# Changing a minibinder side chain by side chain

The target is a serine aminopeptidase S33 domain-containing protein from Actinomycetota.

Target sequence: MRLVAPDPPQLGTLDGLSYALFSPASGPPRAGVIVLHGAGSAKESHFDFARELRANGLASVCFDQRGHGESEGDLGEGALEDVATIRSLLPEGPVGLRGSSMGGWLALAAASRVRANAVVAICPATSAGLLRGLRLRAFEFRADRPGLDRLLASHDLEVAARELGERLLLLHADGDETVPVEHSRALHAVAPGSRLIVTPGGHHRSVQHDPELQAFAARWLVKALLA

Starting binder sequence: MDAYFNDRAGRKEDKLRREITRAADQFAANLPKATEADIRAFQRWARDFFRKNPDFAREAARDKEALDRILEAALRGNRDVSFDRIRF

This is the structural model for those sequences.
Amino acid sequence: MRLVAPDPPQLGTLDGLSYALFSPASGPPRAGVIVLHGAGSAKESHFDFARELRANGLASVCFDQRGHGESEGDLGEGALEDVATIRSLLPEGPVGLRGSSMGGWLALAAASRVRANAVVAICPATSAGLLRGLRLRAFEFRADRPGLDRLLASHDLEVAARELGERLLLLHADGDETVPVEHSRALHAVAPGSRLIVTPGGHHRSVQHDPELQAFAARWLVKALLA
Amino acid sequence: MDAYFNDRAGRKEDKLRREITRAADQFAANLPKATEADIRAFQRWARDFFRKNPDFAREAARDKEALDRILEAALRGNRDVSFDRIRF
């Protein structure tokens, strides 16, 4: 009996950040994507999308943000530097960011720092919404609150969206009662070259795990990164 | 009055998804060395996991079925399978 090993991710730690690196089996990847989880989540929630990316020939890395999963430290002012650190695990060349909820906030906020060629933001949270959630103790993660508060207050996602323009894909469920769809509509309004897909009904997590939307986002990223 | 980030059910689903994903990936990584007893033990564990979490089992029904098929095939001696099709 012969075992055909599944192609598991390469697990590791970089600067205290626990990561999973997904590499295509069929030759060197031409581009890569950093996959960003939401508040209180961890890298494993996004292995489904990372596998979709790998099936499309893209490398990707899912990592645990500080205060989450197996990573060291508390989420704070250094969160965008952590995205830049993780970037080094991907091949030189074009890079994308894909994040949901708080991870969507991070994808937009970090885009300039890592010179992202494409961003997929799924039900991206606002600074105000995240600050409110922290005040209401709605999240389960370790935070350096003064540093995280400063980070959230110091970044304007509308500026990021405007700069990205057509390099931005926004996905949001109309029925999302956690992050109102109006936030994505507002980002799209200031970035008319961006693409906004609003699905009817659904909930906060329905888009990020929808196989058809995952396939669409992966193909969009292939086009944006390898065009 | 303000439901922003009031997502208790979604957070539970997320924790369950992470748990089954870690377990399946760890099992998949060890599959080349897995004995028949190891496969049966994981199959029992997975069955109990879904039985104890019926709402998640309904949400992940296709992936649960795919996992069941892979484990049954492995028990029959066919280990030429890929876990990439399982997307919890």

Every gain, loss or neutral effect described here, like every structure, is a computational estimate and not a measurement.

## 1. F to L at position 83

The first mutant changes F to L at position 83, and predicted affinity stays about the same. In a binder loop, F83 rests against target P6, whereas the smaller leucine only grazes target P6 and R51. Binder R79 also loses contacts with target M1 and V4. These interactions seem dispensable, and the starting sequence remains the working design.

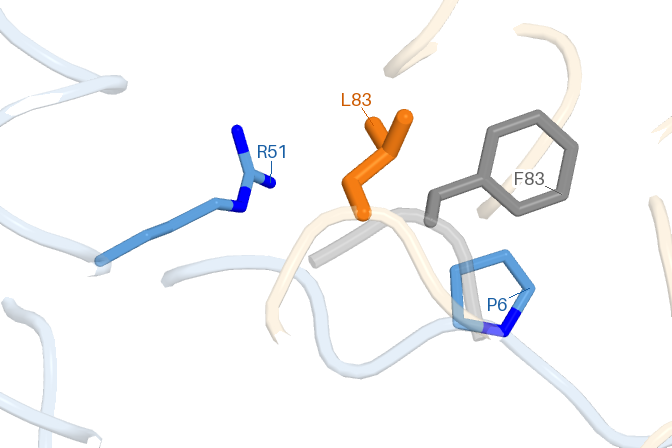
F to L at position 83, with the old side chain in gray, the new one in orange, and target P6 and R51 in blue. Throughout, dashed lines are the polar contacts of just the one model drawn; a bond that most other predictions lack is treated as absent in the text.

## 2. R to H at position 17

With R to H at position 17, in helix 1, the modelled interface is essentially unchanged. Arginine lies against target H209 and hydrogen-bonds to it. Histidine gives up that bond but touches both H209 and S45 of the target, while binder D14 trades its salt bridge to target R205 for simple contact. A polar ring appears to be an adequate substitute, though it is not adopted.

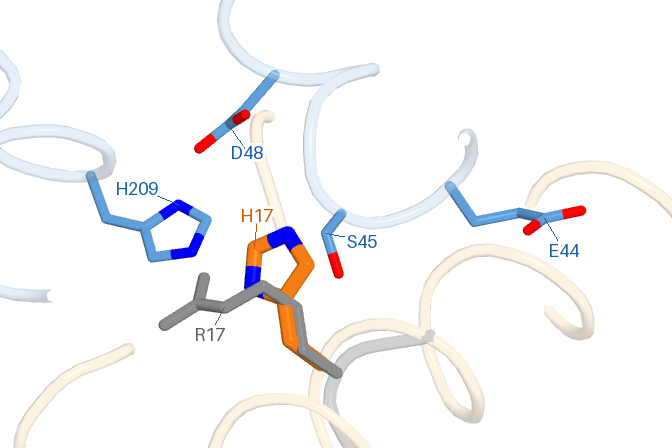
R to H at position 17, beside target E44, S45, D48 and H209.

## 3. Y to R at position 4

Changing Y to R at position 4 decreases predicted affinity. The tyrosine, early in helix 1, hydrogen-bonds to target T126 and fits against G129, T178 and V179. Arginine reaches only target F139 and T178, and the salt bridge from binder D14 to target R205 disappears. A flexible, charged chain probably suits this partly nonpolar patch less well than a flat ring does. Y4 stays.

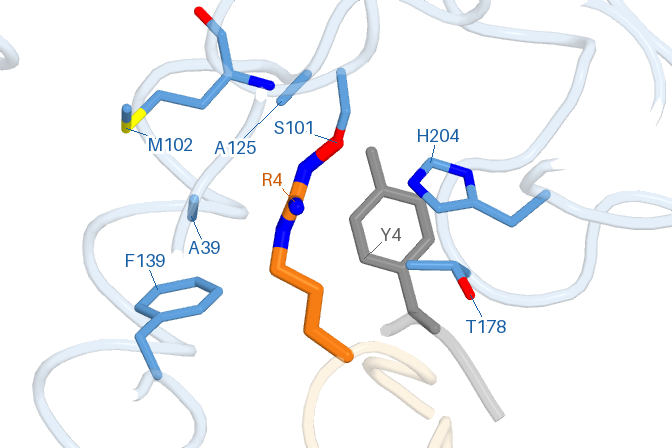
Y to R at position 4, with the old binder laid onto the new pose, near target residues including A125, F139 and T178.

## 4. D to E at position 14

The mutant with D to E at position 14 is expected to be a much weaker binder. From helix 1, aspartate hydrogen-bonds to target S41 and S45 and pairs with the positive charge of target R205. The mutant cannot be placed reliably, so its contacts are unknown. Glutamate keeps the charge but is one carbon longer, which suggests that this polar cluster needs the carboxylate at a precise distance. D14 is retained.

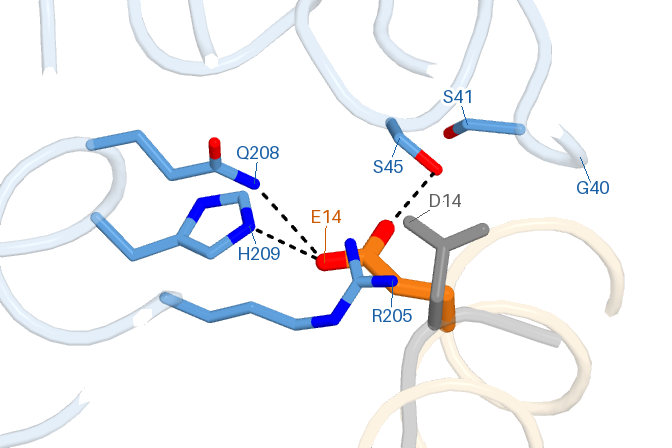
D to E at position 14, among target residues including S41, S45 and R205.

## 5. F to Y at position 83

Predicted affinity holds steady after a change of F to Y at position 83. The loop's ring, now bearing a hydroxyl, leaves target P6 and just brushes target L3, while binder R79 loses contacts with target L3 and V4. As with leucine, giving up the proline contact seems to cost little. The working design keeps F83.

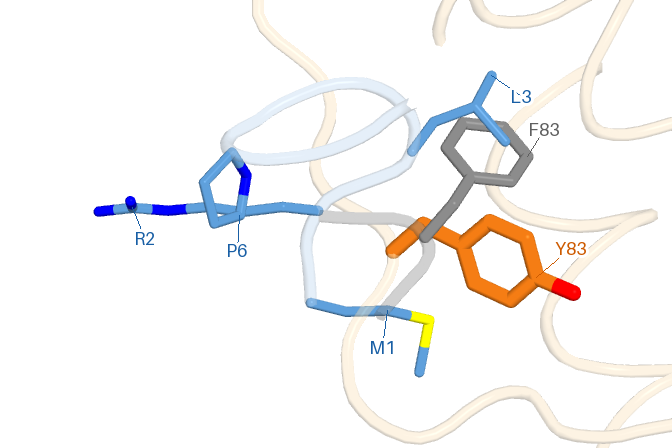
F to Y at position 83, with target M1, R2, L3 and P6.

## 6. E to Q at position 59

This mutant changes E to Q at position 59, and the modelled interface improves. The position lies in helix 3, where neither residue makes a lasting contact with the target, so the contacts do not explain the gain. Replacing a carboxylate with a neutral amide might act through the binder's overall charge or its own fold. Q59 enters the working design.

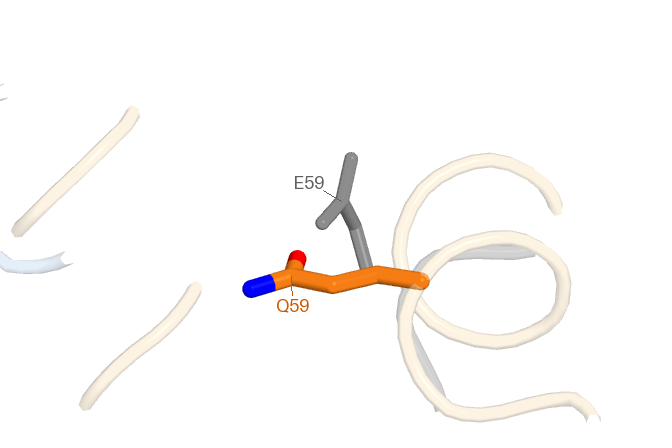
E to Q at position 59, with no target residue near enough to be drawn.

## 7. R to Q at position 17 and R to Y at position 18

When R to Q at position 17 is combined with R to Y at position 18, predicted affinity decreases sharply. In helix 1 of the working design, R17 engages target H209, and R18 lies along target S41, A42, E44 and S45. No dependable arrangement emerges for the mutant. Removing positive charge near an acidic surface could be responsible, as could the bulky ring, but the effects cannot be separated. Both arginines stay.

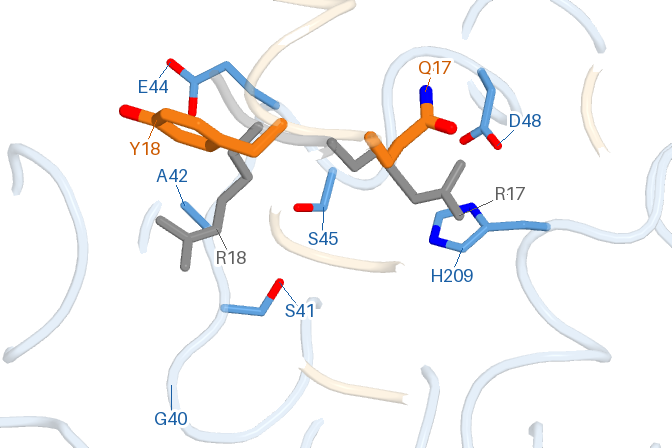
R to Q at position 17 and R to Y at position 18, near target S41, A42, E44, S45 and H209.

## 8. F to L at position 5

A change of F to L at position 5 gives what is expected to be a stronger binder. In the working design, this helix 1 phenylalanine touches target G133, A138 and F139. Leucine settles against target L136 and A138, and neighbouring binder Y4 gains contact with target F139. The smaller hydrophobic side chain may let the two binder residues share this patch more comfortably. L5 is carried forward with Q59.

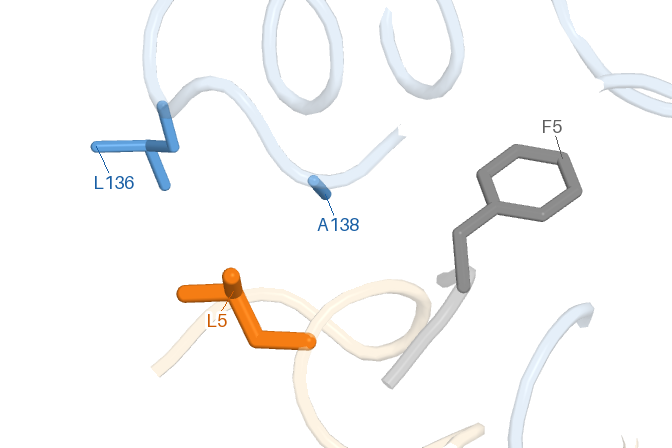
F to L at position 5, with the old binder laid onto the new pose, beside target L136 and A138.

## 9. G to K at position 10 and R to S at position 17

Pairing G to K at position 10 with R to S at position 17 makes the modelled interface deteriorate severely. Both sit in helix 1, where the backbone of G10 hydrogen-bonds to target R205 and R17 meets target H209. The mutant's placement is too uncertain to give new contacts. Lysine might crowd or repel target R205, and serine might be too short to reach H209, but neither change is tested alone. Both are discarded.

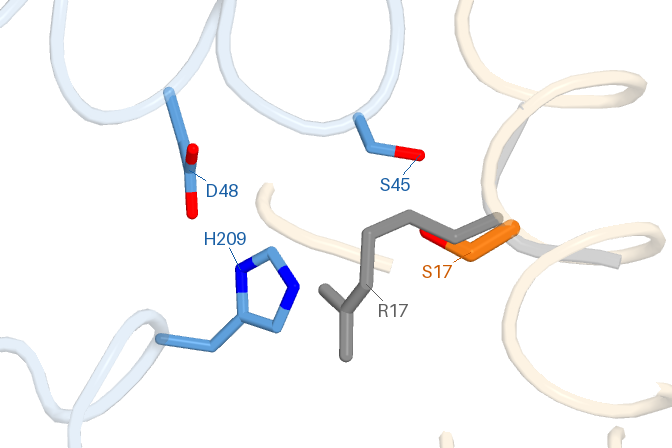
R to S at position 17, with target S45, D48 and H209.

## 10. A to N at position 28

Predicted affinity decreases with A to N at position 28. This helix 1 alanine sits against target P6, whereas asparagine only skims target P6, D7 and P8. Binder P32, F83 and R87 also lose contact with target A5, P6 and R51, respectively. A larger, polar group plausibly fits less snugly against the proline and unsettles the surrounding region. The working design keeps alanine.

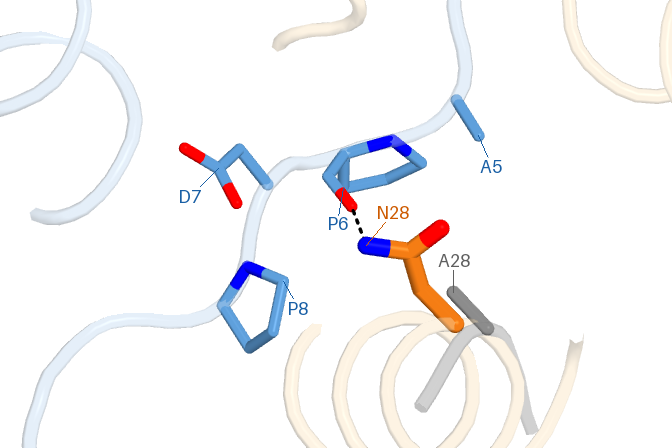
A to N at position 28, alongside target A5, P6, D7 and P8.

## 11. D to Q at position 63

Changing D to Q at position 63 has no clear effect on predicted affinity. Neither side chain engages the target steadily from this site in helix 3. Elsewhere, binder D25 gains contact with target F47, and binder P32 loses target A5. Removing a negative charge from this helix is therefore not always enough to help, and the working design stays as it is.

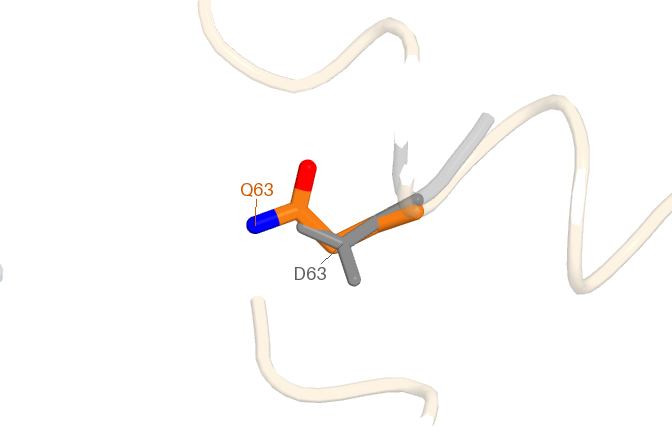
D to Q at position 63, with no target residue within drawing distance.

## 12. R to Q at position 11

With R to Q at position 11, the modelled interface neither improves nor deteriorates appreciably. The helix 1 arginine makes only glancing contact with target A138 and R205, while glutamine hydrogen-bonds to the backbone of A138. Binder D2 picks up target V179, and binder P32 loses target A5. A new hydrogen bond often just replaces one made with water, which may explain the lack of benefit. R11 remains.

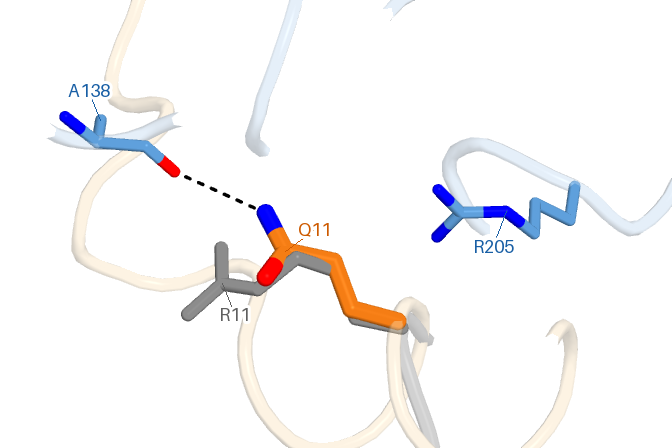
R to Q at position 11, near target A138 and R205.

## 13. A to R at position 24 and D to Q at position 63

This mutant joins A to R at position 24 with D to Q at position 63, and predicted affinity increases. A24, in helix 1, has no steady partner, but the longer arginine forms a salt bridge with target D7. Binder Q63 still makes no lasting contact.

There are apparent costs: binder R24 lies near the positive target R51, binder D25 approaches the negative target D7, and binder P32 and F83 lose target A5 and P6. Because the change at position 63 is neutral alone on the same working design, R24 is the likelier source of the gain, although the two could cooperate. Both are carried forward.

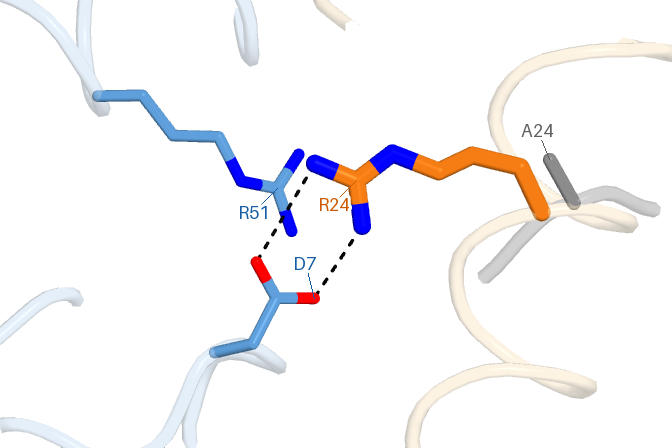
A to R at position 24, with target D7 and R51.

## 14. R to L at position 17

After a change of R to L at position 17, the design is expected to be a far weaker binder. Leucine touches target S45 and H209 from helix 1 but cannot make arginine's hydrogen bond to H209. The tolerated histidine has the same partners and also lacks that bond, so these contacts alone do not explain the drop. The site may need a polar side chain, though histidine was tested on an earlier working design. R17 is kept.

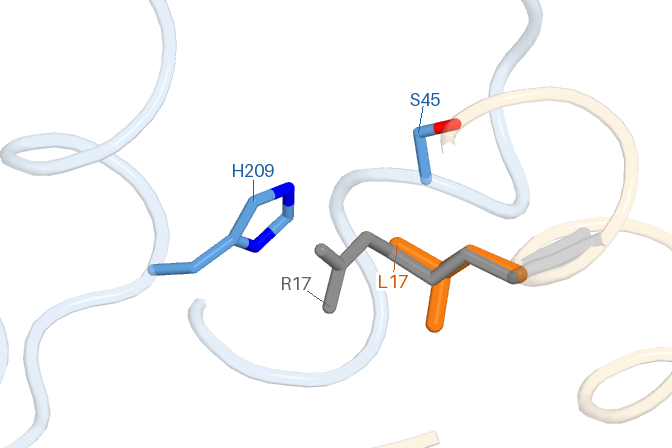
R to L at position 17, beside target S45 and H209.

## 15. F to Q at position 83

Changing F to Q at position 83 brings a large decrease in predicted affinity. By now the loop phenylalanine only grazes target D7. Glutamine makes fuller contact with it, and binder R87 gains packing against target E52, so the contacts offer no clear reason for the loss. Since leucine and tyrosine are tolerated earlier, a largely hydrophobic residue may be needed to support the binder's own loop. F83 stays.

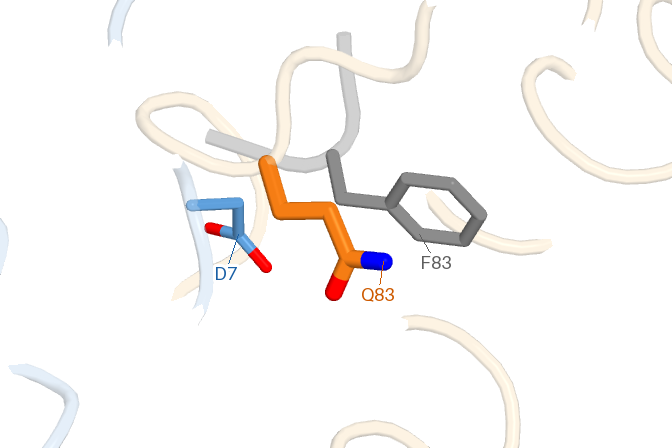
F to Q at position 83, next to target D7.

## 16. A to F at position 3

The mutant with A to F at position 3 is expected to bind about as well as the working design. At the start of helix 1, alanine touches target T178. Phenylalanine adds target P180, and binder F83 gains contact with target D7. The extra packing may be too peripheral to matter, and the change is not kept.

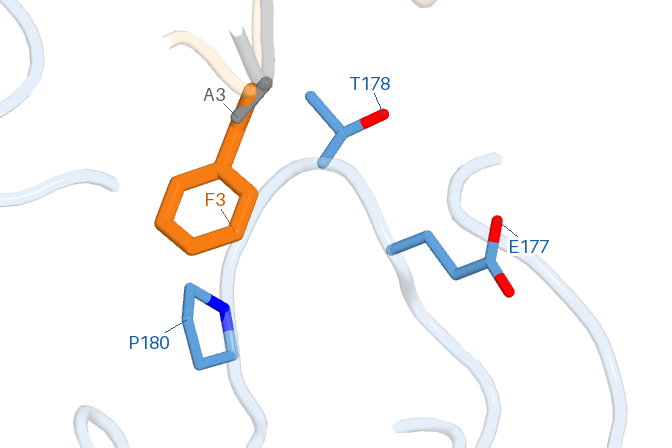
A to F at position 3, with target E177, T178 and P180.

## 17. A to E at position 28 and F to E at position 83

With A to E at position 28 and F to E at position 83, the modelled interface deteriorates. Both original residues lightly touch target D7. Afterwards, E28 in helix 1 rests on target P6, while E83 in the loop has no steady partner. The salt bridge from binder R24 to target D7 disappears, along with the nearby like-charge pairings, and binder R62 and Q63 reach target P211 and H209. Added negative charge near target D7 or lost hydrophobic bulk could each contribute. Neither change is adopted.

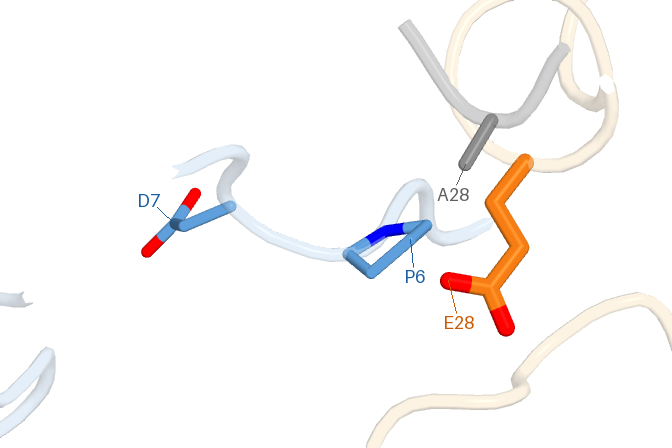
A to E at position 28, near target P6 and D7.

## The final design

The best design overall is mutant 13, which carries F to L at position 5, A to R at position 24, E to Q at position 59 and D to Q at position 63. It is expected to be a much stronger binder than the starting design.

Final binder sequence: MDAYLNDRAGRKEDKLRREITRARDQFAANLPKATEADIRAFQRWARDFFRKNPDFARQAARQKEALDRILEAALRGNRDVSFDRIRF

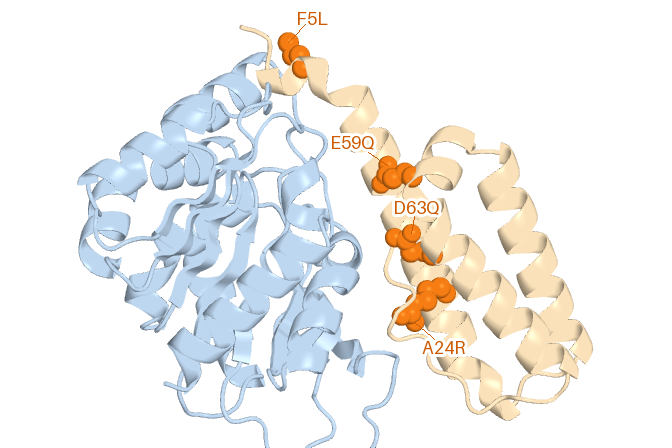
The whole final complex, with the target in pale blue, the binder in pale orange and the side chains that differ from the start as orange spheres.

## What this target wants from a binder

The predictions favor an interface carried mainly by helix 1. At its start, they favor tyrosine at position 4 and leucine at position 5, covering target L136, A138, F139, T178 and V179. In the middle, they favor a short aspartate at position 14 for target S41 and S45, and arginine or histidine at position 17 beside target H209. Binder G10 and R18 seem worth keeping, although they are altered only in paired changes.

Complementary charges complete the modelled interface. Binder D7, K15, R22, R24 and D25 pair with target R205, E140, E44, D7 and R51, respectively, while binder loop residues D84 and R87 pair with target R54 and E52. The predictions also favor a small alanine at position 28, a largely hydrophobic residue at position 83 and glutamine at position 59, despite their having little or no final contact with the target.

They argue against arginine at position 4, a longer acid at position 14, leucine at position 17, asparagine at position 28, glutamine at position 83, and glutamates at positions 28 and 83 together.